Researcher: The target is an ArsR/SmtB family transcription factor from Alphaproteobacteria, possibly just one domain of it.

Target sequence: MQSGATGPAILDALGDPIRRLIYQRLSRRPSNVTNLAKGVPVSRSAVSHHLRVLRDALLVDVEVEGRHRVYSLRREGLEPLQGWIAEIGAARAAASGGRT

Starting nanobody, numbered sequentially along the chain: QVQLVESGGGPVEAGGSLRLSCAASGRFFSSYFLAWFRQAPGKEREFLSVLAWGSGRTSIADSVKGRFTMSRDPAKITVYLQMNGLKPEDTAVYYCAAEPLSDNDDLSDENAYSDWGQGTQVTVSS

This is the structural model for those sequences.
């Protein structure tokens, strides 16, 4: 049904300084748009847009609490990026002709 | 662009039950919310329930709590509205809606939703 994001797609999603700040705040606790907007120098509309980018990259989940949406980190969200970084490290070791 | 198709409406006697279905197709993510609204002639659209697709967690409007429940079938990409103890005042067109594009935190606000079905008529006779 749903596929994971790729390492490069995750890197793109985290390439914006404001979006990284939002992501870091969600790593501490789940939050709604109103609370997240208090901590960043952009409008509520802009925070919602950044959250959509993170959501589409499968980095955050959304829930309903009462009648409001609440965002949280997706637990396995960074795994494809971690895998992609590990692949680059392995390719570099192979290219240098060395194993230690 | 989620396409939504409601079904299961029709005539029913007071005290009866109906289960409405809303089949979703097109681009669909686990982060989507799906909601049921209804509209009686000459009235504003009324929020009934919302479901967070990823978890299946729901919220139900107080006016129908205890009588209506919302659920999903992930295999069919379908949400349901089970309506029990139906009354003549439940007569309305029932709409399914999906949210992917709103900056509105209030999921009971019809303006939070960008994709809507055509509606299915429910008519409750006394």
């Amino acid at each position: 049904m749903q596929s994971g994001a790729t390492g490069p797609a995750i890197l793109d999603a985290l390439g914006d300084p404001i979006r990284r700040l939002i992501y870091q705040r969600l790593s501490r606790r789940p939050s709604n748009v109103t609370n997240l907007a208090k901590g960043v120098p952009v409008s509520r509309s802009a925070v919602s847009h950044h959250l959509r980018v993170l959501r589409d990259a499968l980095l955050v989940d959304v829930e309903v609490e009462g009648r409001h949406r609440v965002y949280s980190l997706r637990r396995e969200g960074l795994e494809p990026l971690q895998g992609w970084i590990a692949e680059i490290g392995a390719a570099r070791a192979a290219a240098s002709g060395g194993r230690t | 662009q989620v396409q939504l198709v409601e079904s299961g409406g029709g005539p029913v006697e007071a005290g009866g039950s109906l289960r409405l279905s809303c089949a979703a197709s097109g681009r669909f993510f686990s982060s989507y919310f799906l909601a049921w609204f209804r509209q009686a002639p000459g009235k504003e659209r009324e929020f009934l329930s919302v479901l967070a697709w990823g978890s299946g967690r729901t919220s139900i409007a107080d006016s129908v709590k205890g009588r209506f429940t919302m659920s999903r079938d992930p295999a069919k990409i379908t949400v349901y509205l089970q309506m029990n103890g139906l009354k003549p005042e439940d007569t309305a067109v029932y709409y399914c809606a999906a949210e992917p594009l709103s900056d509105n935190d209030d999921l009971s606000d019809e303006n939070a939703y960008s994709d809507w079905g055509q509606g299915t008529q429910v008519t409750v006779s006394s």

Modeller: All structures and binding effects here are computed, and none is measured.

Researcher: What does P100Y do in the nanobody's CDR3?

Modeller: The starting design has no reliable pose, so Pro100 has no contacts to describe. Predicted affinity hardly moves, and the parent stays. The tyrosine only grazes the target's Arg55 and Asp56.

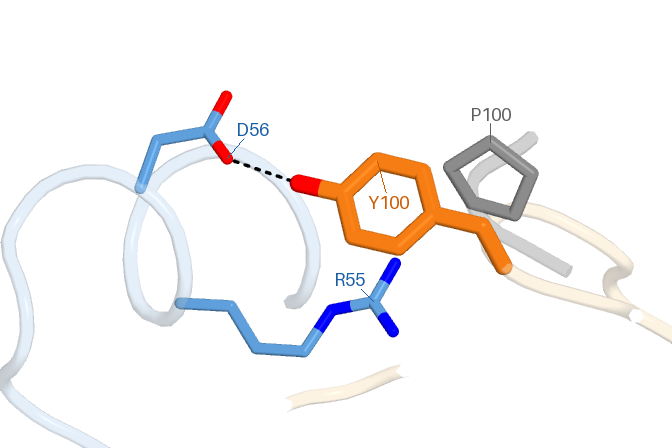
P100Y beside the target's Arg55 and Asp56, with the old side chain gray, the new one orange and target residues blue. Here and below, any dashes link polar atoms that lie close in one sampled model; the text goes by what most predictions agree on, which may be fewer bonds.

Researcher: And A52F, in CDR2?

Modeller: Again there is no predicted change, and the parent stays. The pose is uncertain with either residue.

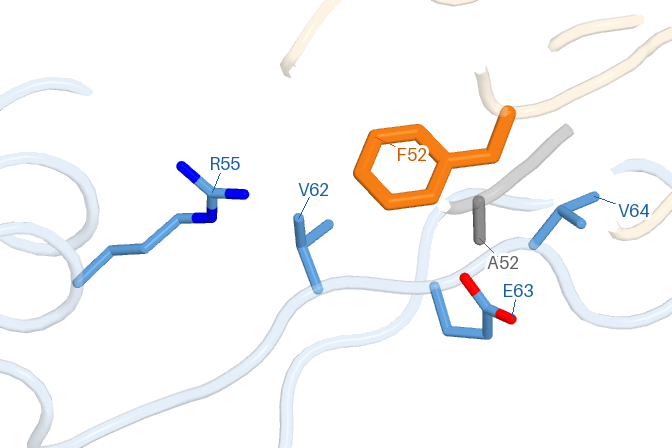
A52F with the target's Arg55, Val62, Glu63 and Val64.

Researcher: E99D shortens a CDR3 acid whose partners are unknown.

Modeller: That brings a predicted gain and becomes the parent. Asp99 forms a salt bridge with the target's Arg69, which may help settle the loop.

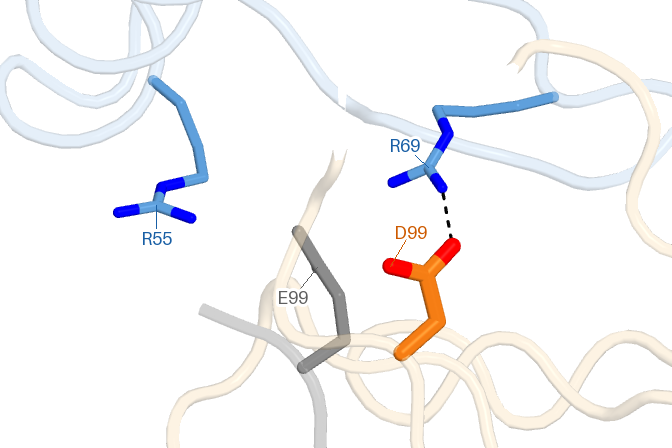
E99D with the target's Arg55 and Arg69.

Researcher: What about D105T? In CDR3, Asp105 rests on the target's Asn32 and Val33, hydrogen-bonds to its Thr34 and the Val33, Thr34 and Arg69 backbones, and salt-bridges Arg44.

Modeller: A large predicted loss, so Asp105 stays. The mutant has no dependable pose. Threonine probably cannot replace a carboxylate that both accepts backbone hydrogen bonds and pairs with arginine.

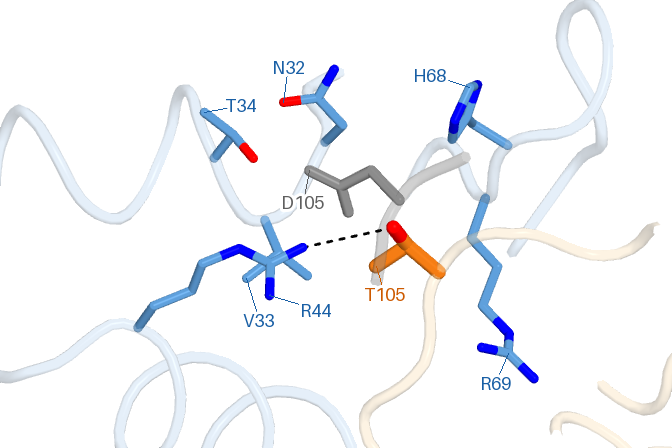
D105T with the target's Asn32, Val33, Thr34, Arg44 and Arg69.

Researcher: F33I changes a CDR1 ring lying against the target's Val62, Glu63, Val64 and Arg69.

Modeller: Predicted affinity is about level, and Phe33 is kept. Isoleucine reaches only Val62, but the binder's Ser31, Ala52 and Ser59 gain packing, perhaps compensating.

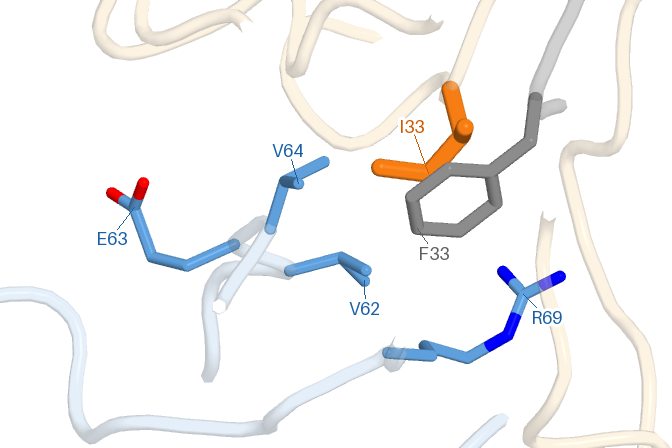
F33I with the target's Val62, Glu63, Val64 and Arg69.

Researcher: And D99E+N104D? Both CDR3 residues hold the target's Arg69, Asp99 by charge and Asn104 through its own backbone.

Modeller: The modelled interaction gets weaker, so neither is kept. The pose becomes uncertain, and the two effects cannot be separated.

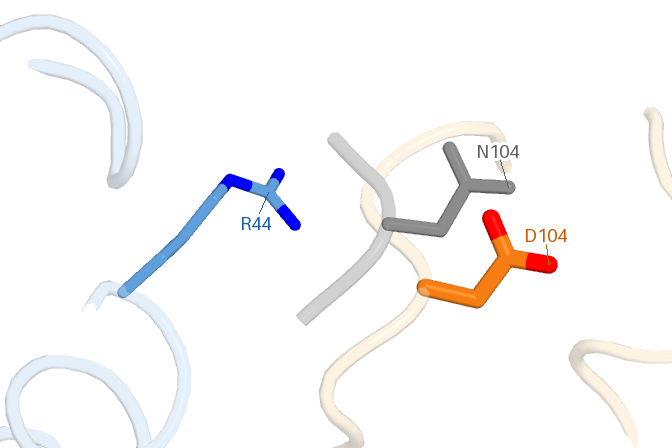
N104D with the target's Arg44.

Researcher: A52N replaces an alanine that just brushes the target's strand from Val62 to Val64.

Modeller: Predicted affinity is much higher, making this the parent. Asn52 hydrogen-bonds to the target's Glu63 and Val62 backbone. A compact amide seems to satisfy polar groups that a methyl cannot.

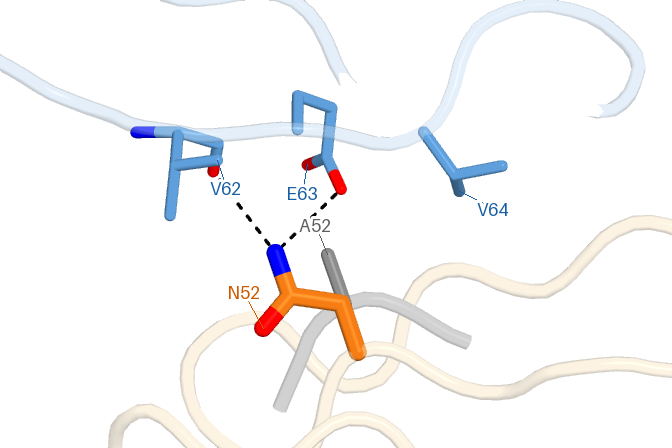
A52N with the target's Val62, Glu63 and Val64.

Researcher: What about S31D+P100Y? Ser31 in CDR1 lightly touches the target's Arg55, and Pro100 its Arg52.

Modeller: The pair is expected to help, and both carry forward. Asp31 salt-bridges Arg55, despite sitting near the target's like-charged Asp56, while Tyr100 lies against Arg52. Either could contribute, since P100Y alone was neutral in a different parent.

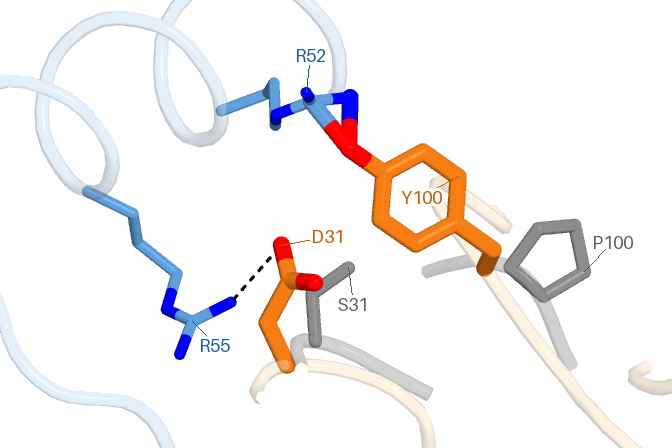
S31D+P100Y with the target's Arg52 and Arg55.

Researcher: R57K swaps a CDR2 base that leans on the target's Glu63.

Modeller: Predicted binding is essentially unchanged, so arginine stays. Lysine packs against the target's Glu63 and Val64, bonds to the Val64 backbone and salt-bridges Glu65. Either base appears to suit this acidic stretch.

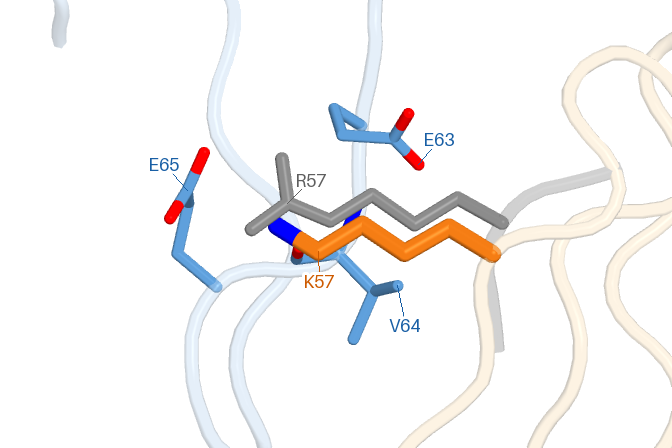
R57K with the target's Glu63, Val64 and Glu65.

Researcher: And D103T? This CDR3 aspartate sits against the target's Arg44 and Ser45, bonding to Arg44 through its own backbone and to the backbone of Ser45.

Modeller: It is expected to hurt and is dropped. Threonine adds contact with the target's Ser48 but loses the Ser45 hydrogen bond. An acid may better suit this helix beside an arginine.

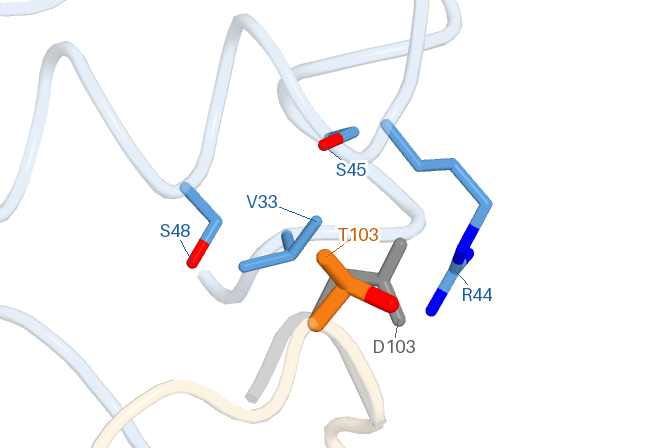
D103T with the target's Arg44, Ser45 and Ser48.

Researcher: F33V+L101E changes the ring on the target's strand and a CDR3 leucine, which touches the target's Arg52 and bonds through its backbone to Ser48.

Modeller: Predicted affinity falls sharply, and the parent stands. Glu101 salt-bridges the target's Arg52 and bonds to its His49 backbone, but the binder's Val33 scarcely reaches the strand, and Asp31 stops packing against the target's Arg55. Lost packing may outweigh the new charge pair, though neither mutation is isolated.

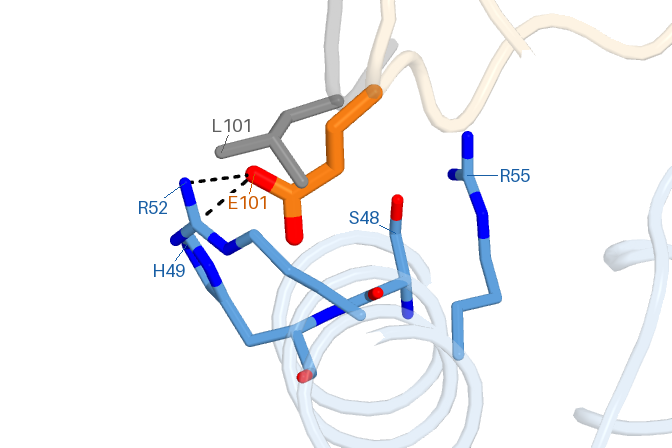
L101E with the target's Ser48, His49, Arg52 and Arg55.

Researcher: What does F33D do at that same strand contact?

Modeller: The modelled interaction gets much weaker, with no trustworthy pose, so Phe33 stays. Given that isoleucine was tolerated, the site probably needs hydrophobic bulk, and a charge between the target's valines and near Glu63 fits poorly.

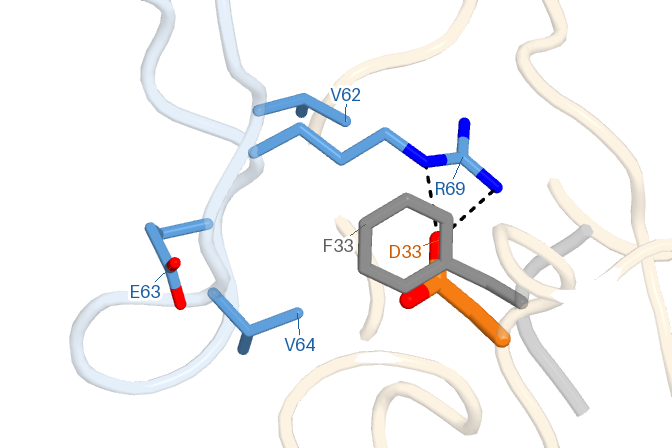
F33D with the target's Val62, Glu63, Val64 and Arg69.

Researcher: D99L+D103S replaces the acids facing the target's Arg69 and its Arg44 and Ser45.

Modeller: A predicted loss, and neither carries forward. Leu99 touches Arg69 without a salt bridge, Ser103 loses Ser45, and the binder's Asp105 loses its bridge to Arg44. Together they likely loosen the loop's hold on these arginines.

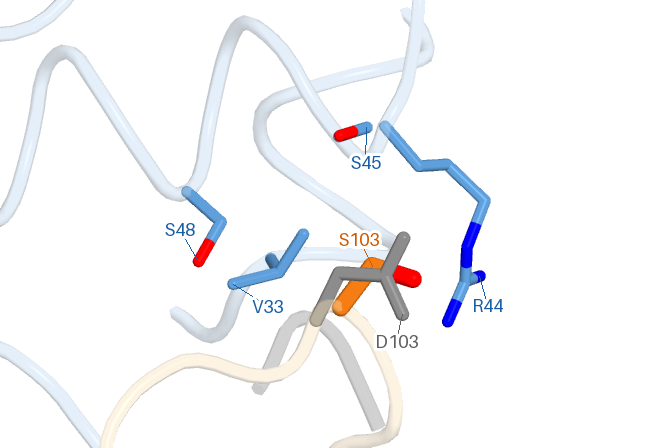
D103S with the target's Arg44, Ser45 and Ser48.

Researcher: And S30Y+D99E? Ser30 in CDR1 has no lasting contact, while Asp99 pairs with the target's Arg69.

Modeller: The modelled interaction gets stronger, giving a new parent. Tyr30 touches the target's Met1, and Glu99 keeps the salt bridge. The binder's Arg57 now pairs with the target's Glu63, and the Tyr100 backbone bonds to the target's Arg52. The gain cannot be assigned to one mutation, but glutamate evidently can serve at 99 in this setting.

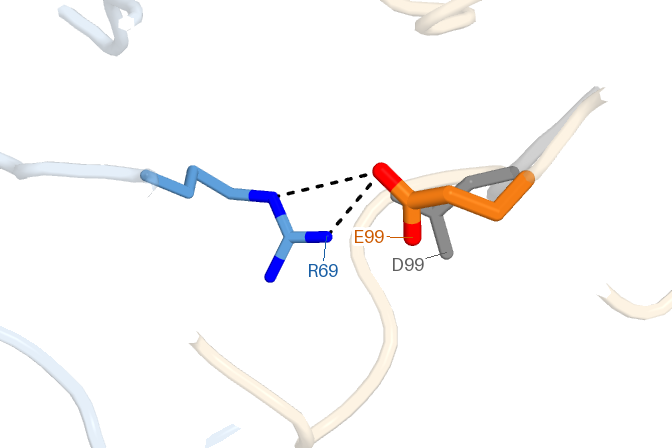
D99E with the target's Arg69.

Researcher: D31Y replaces the aspartate paired with the target's Arg55.

Modeller: Predicted affinity is far lower, so Asp31 remains. Tyrosine packs against the target's Arg55 and Val62, but the salt bridge goes, as does Tyr100's bond to the target's Arg52. Both lost charge and added bulk may matter, since the binder's Leu101 also shifts off Val62.

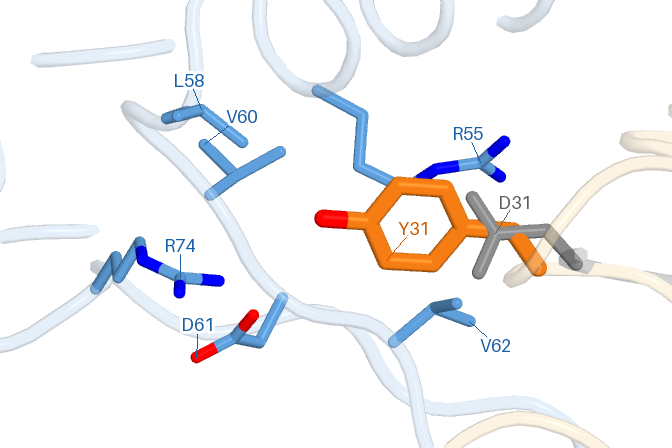
D31Y with the target's Arg55, Val62 and neighbouring residues.

Researcher: What about Y100R+D105G? Tyr100 lies on the target's Arg52, and Asp105 holds its Asn32 to Thr34 segment, Arg44 and Arg69.

Modeller: This is expected to hurt badly and is discarded. No reliable pose remains. Losing the carboxylate could suffice, as D105T suggests, though arginine beside the target's Arg52 may also be repelled.

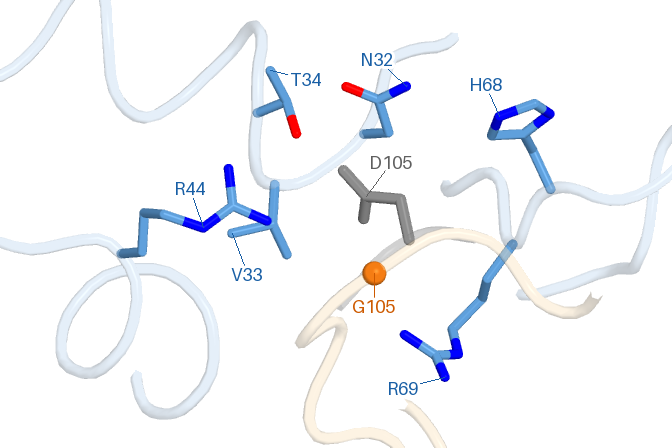
D105G, laid onto the parent's pose, with the target's Asn32, Val33, Thr34, Arg44 and Arg69.

Researcher: And Y30A+L101I? Tyr30 touches the target's Met1, and Leu101 sits against its Arg52 and Val62.

Modeller: Predicted affinity is lower, leaving the parent in place. Alanine loses Met1, while isoleucine spreads over the target's Ser48, Leu51, Arg52, Arg55 and Tyr71. The binder's Arg57 and Glu99 lose their salt bridges, which may cost more than the new contacts return. Either mutation could be responsible.

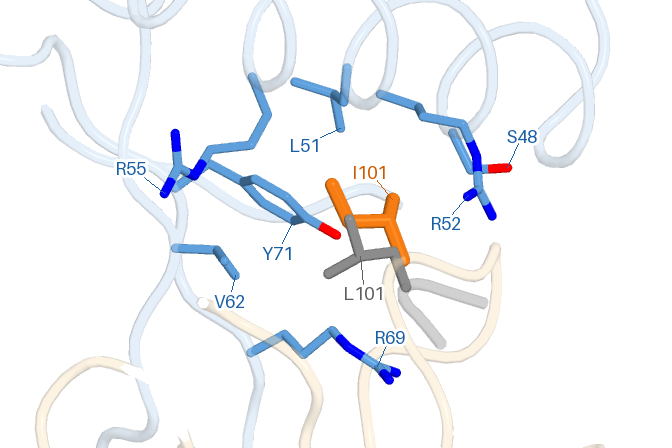
L101I with the target's Ser48, Leu51, Arg52, Arg55, Val62 and Tyr71.

Researcher: S102H enlarges a CDR3 serine whose backbone bonds to the target's Arg69.

Modeller: The predicted loss is large, and serine stays. His102 touches Arg69 and bonds to the target's Ser48 and Tyr71, but the binder's Leu101 and Phe33 lose packing. The ring probably pushes its neighbours out of place.

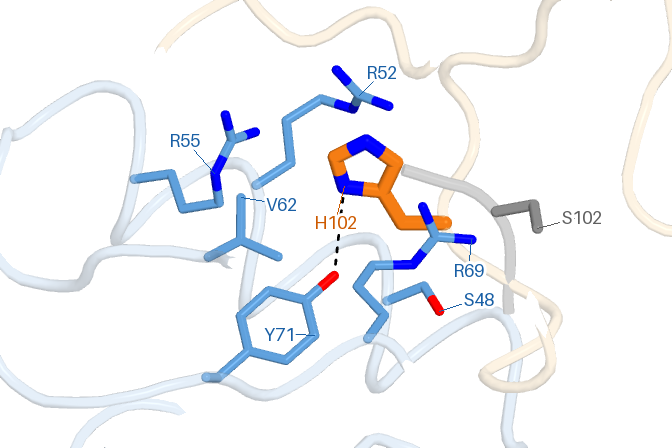
S102H with the target's Ser48, Arg69 and Tyr71.

Researcher: And D31Y+S102Y, at the residues holding the target's Arg55 and Arg69?

Modeller: The modelled interaction weakens greatly, so neither is kept. Both tyrosines pack against Arg55, and Tyr102 also meets the target's Val62 and Arg69, but the Arg55 salt bridge and position 102's backbone bond are gone. D31Y alone was already costly, so the share due to Tyr102 is unclear.

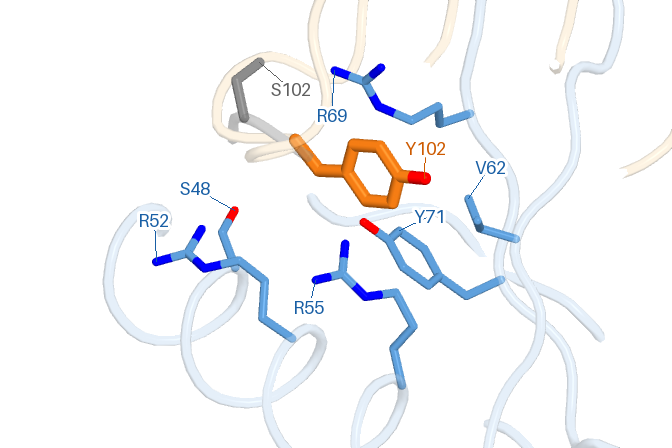
S102Y with the target's Arg55, Val62 and Arg69.

Researcher: Which design comes out best overall?

Modeller: The one with S30Y+S31D+A52N+P100Y, with position 99 back to glutamate. It has a confident modelled interface and much higher predicted affinity than the start.

Final sequence: QVQLVESGGGPVEAGGSLRLSCAASGRFFYDYFLAWFRQAPGKEREFLSVLNWGSGRTSIADSVKGRFTMSRDPAKITVYLQMNGLKPEDTAVYYCAAEYLSDNDDLSDENAYSDWGQGTQVTVSS

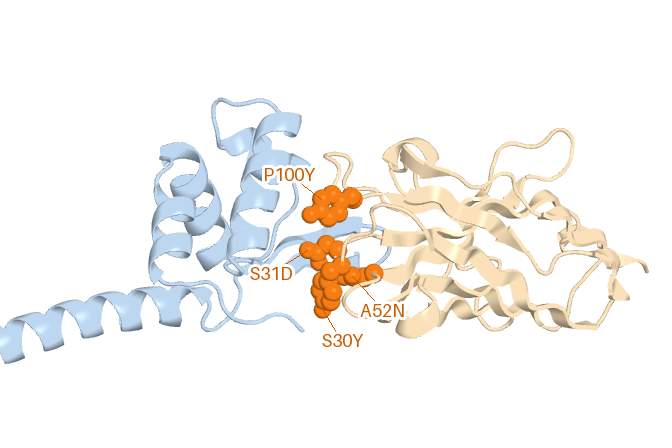
The final complex, with the target pale blue, the binder pale orange and side chains differing from the start as orange spheres.

Researcher: So what does this target want from a binder?

Modeller: The predictions favor acids facing its arginines: the binder's Asp31 at Arg55, Asp or Glu99 at Arg69, and Asp103 and Asp105 around Arg44, with Asp105 also bonding to the target's Val33 and Thr34 backbone. Along the target's Val62 to Val64 strand, they favor a sizeable hydrophobic residue at binder position 33, asparagine at 52 and a base at 57. A small Ser102 seems to let CDR3 keep its backbone bonds to the target's Arg69. Tyr30, Tyr100 and Leu101 supply packing, though their individual contributions are less certain.

The predictions argue against removing those acids, putting a charge at binder position 33, or placing rings at 31 or 102. Extra contacts tend not to pay when they displace existing salt bridges and packing.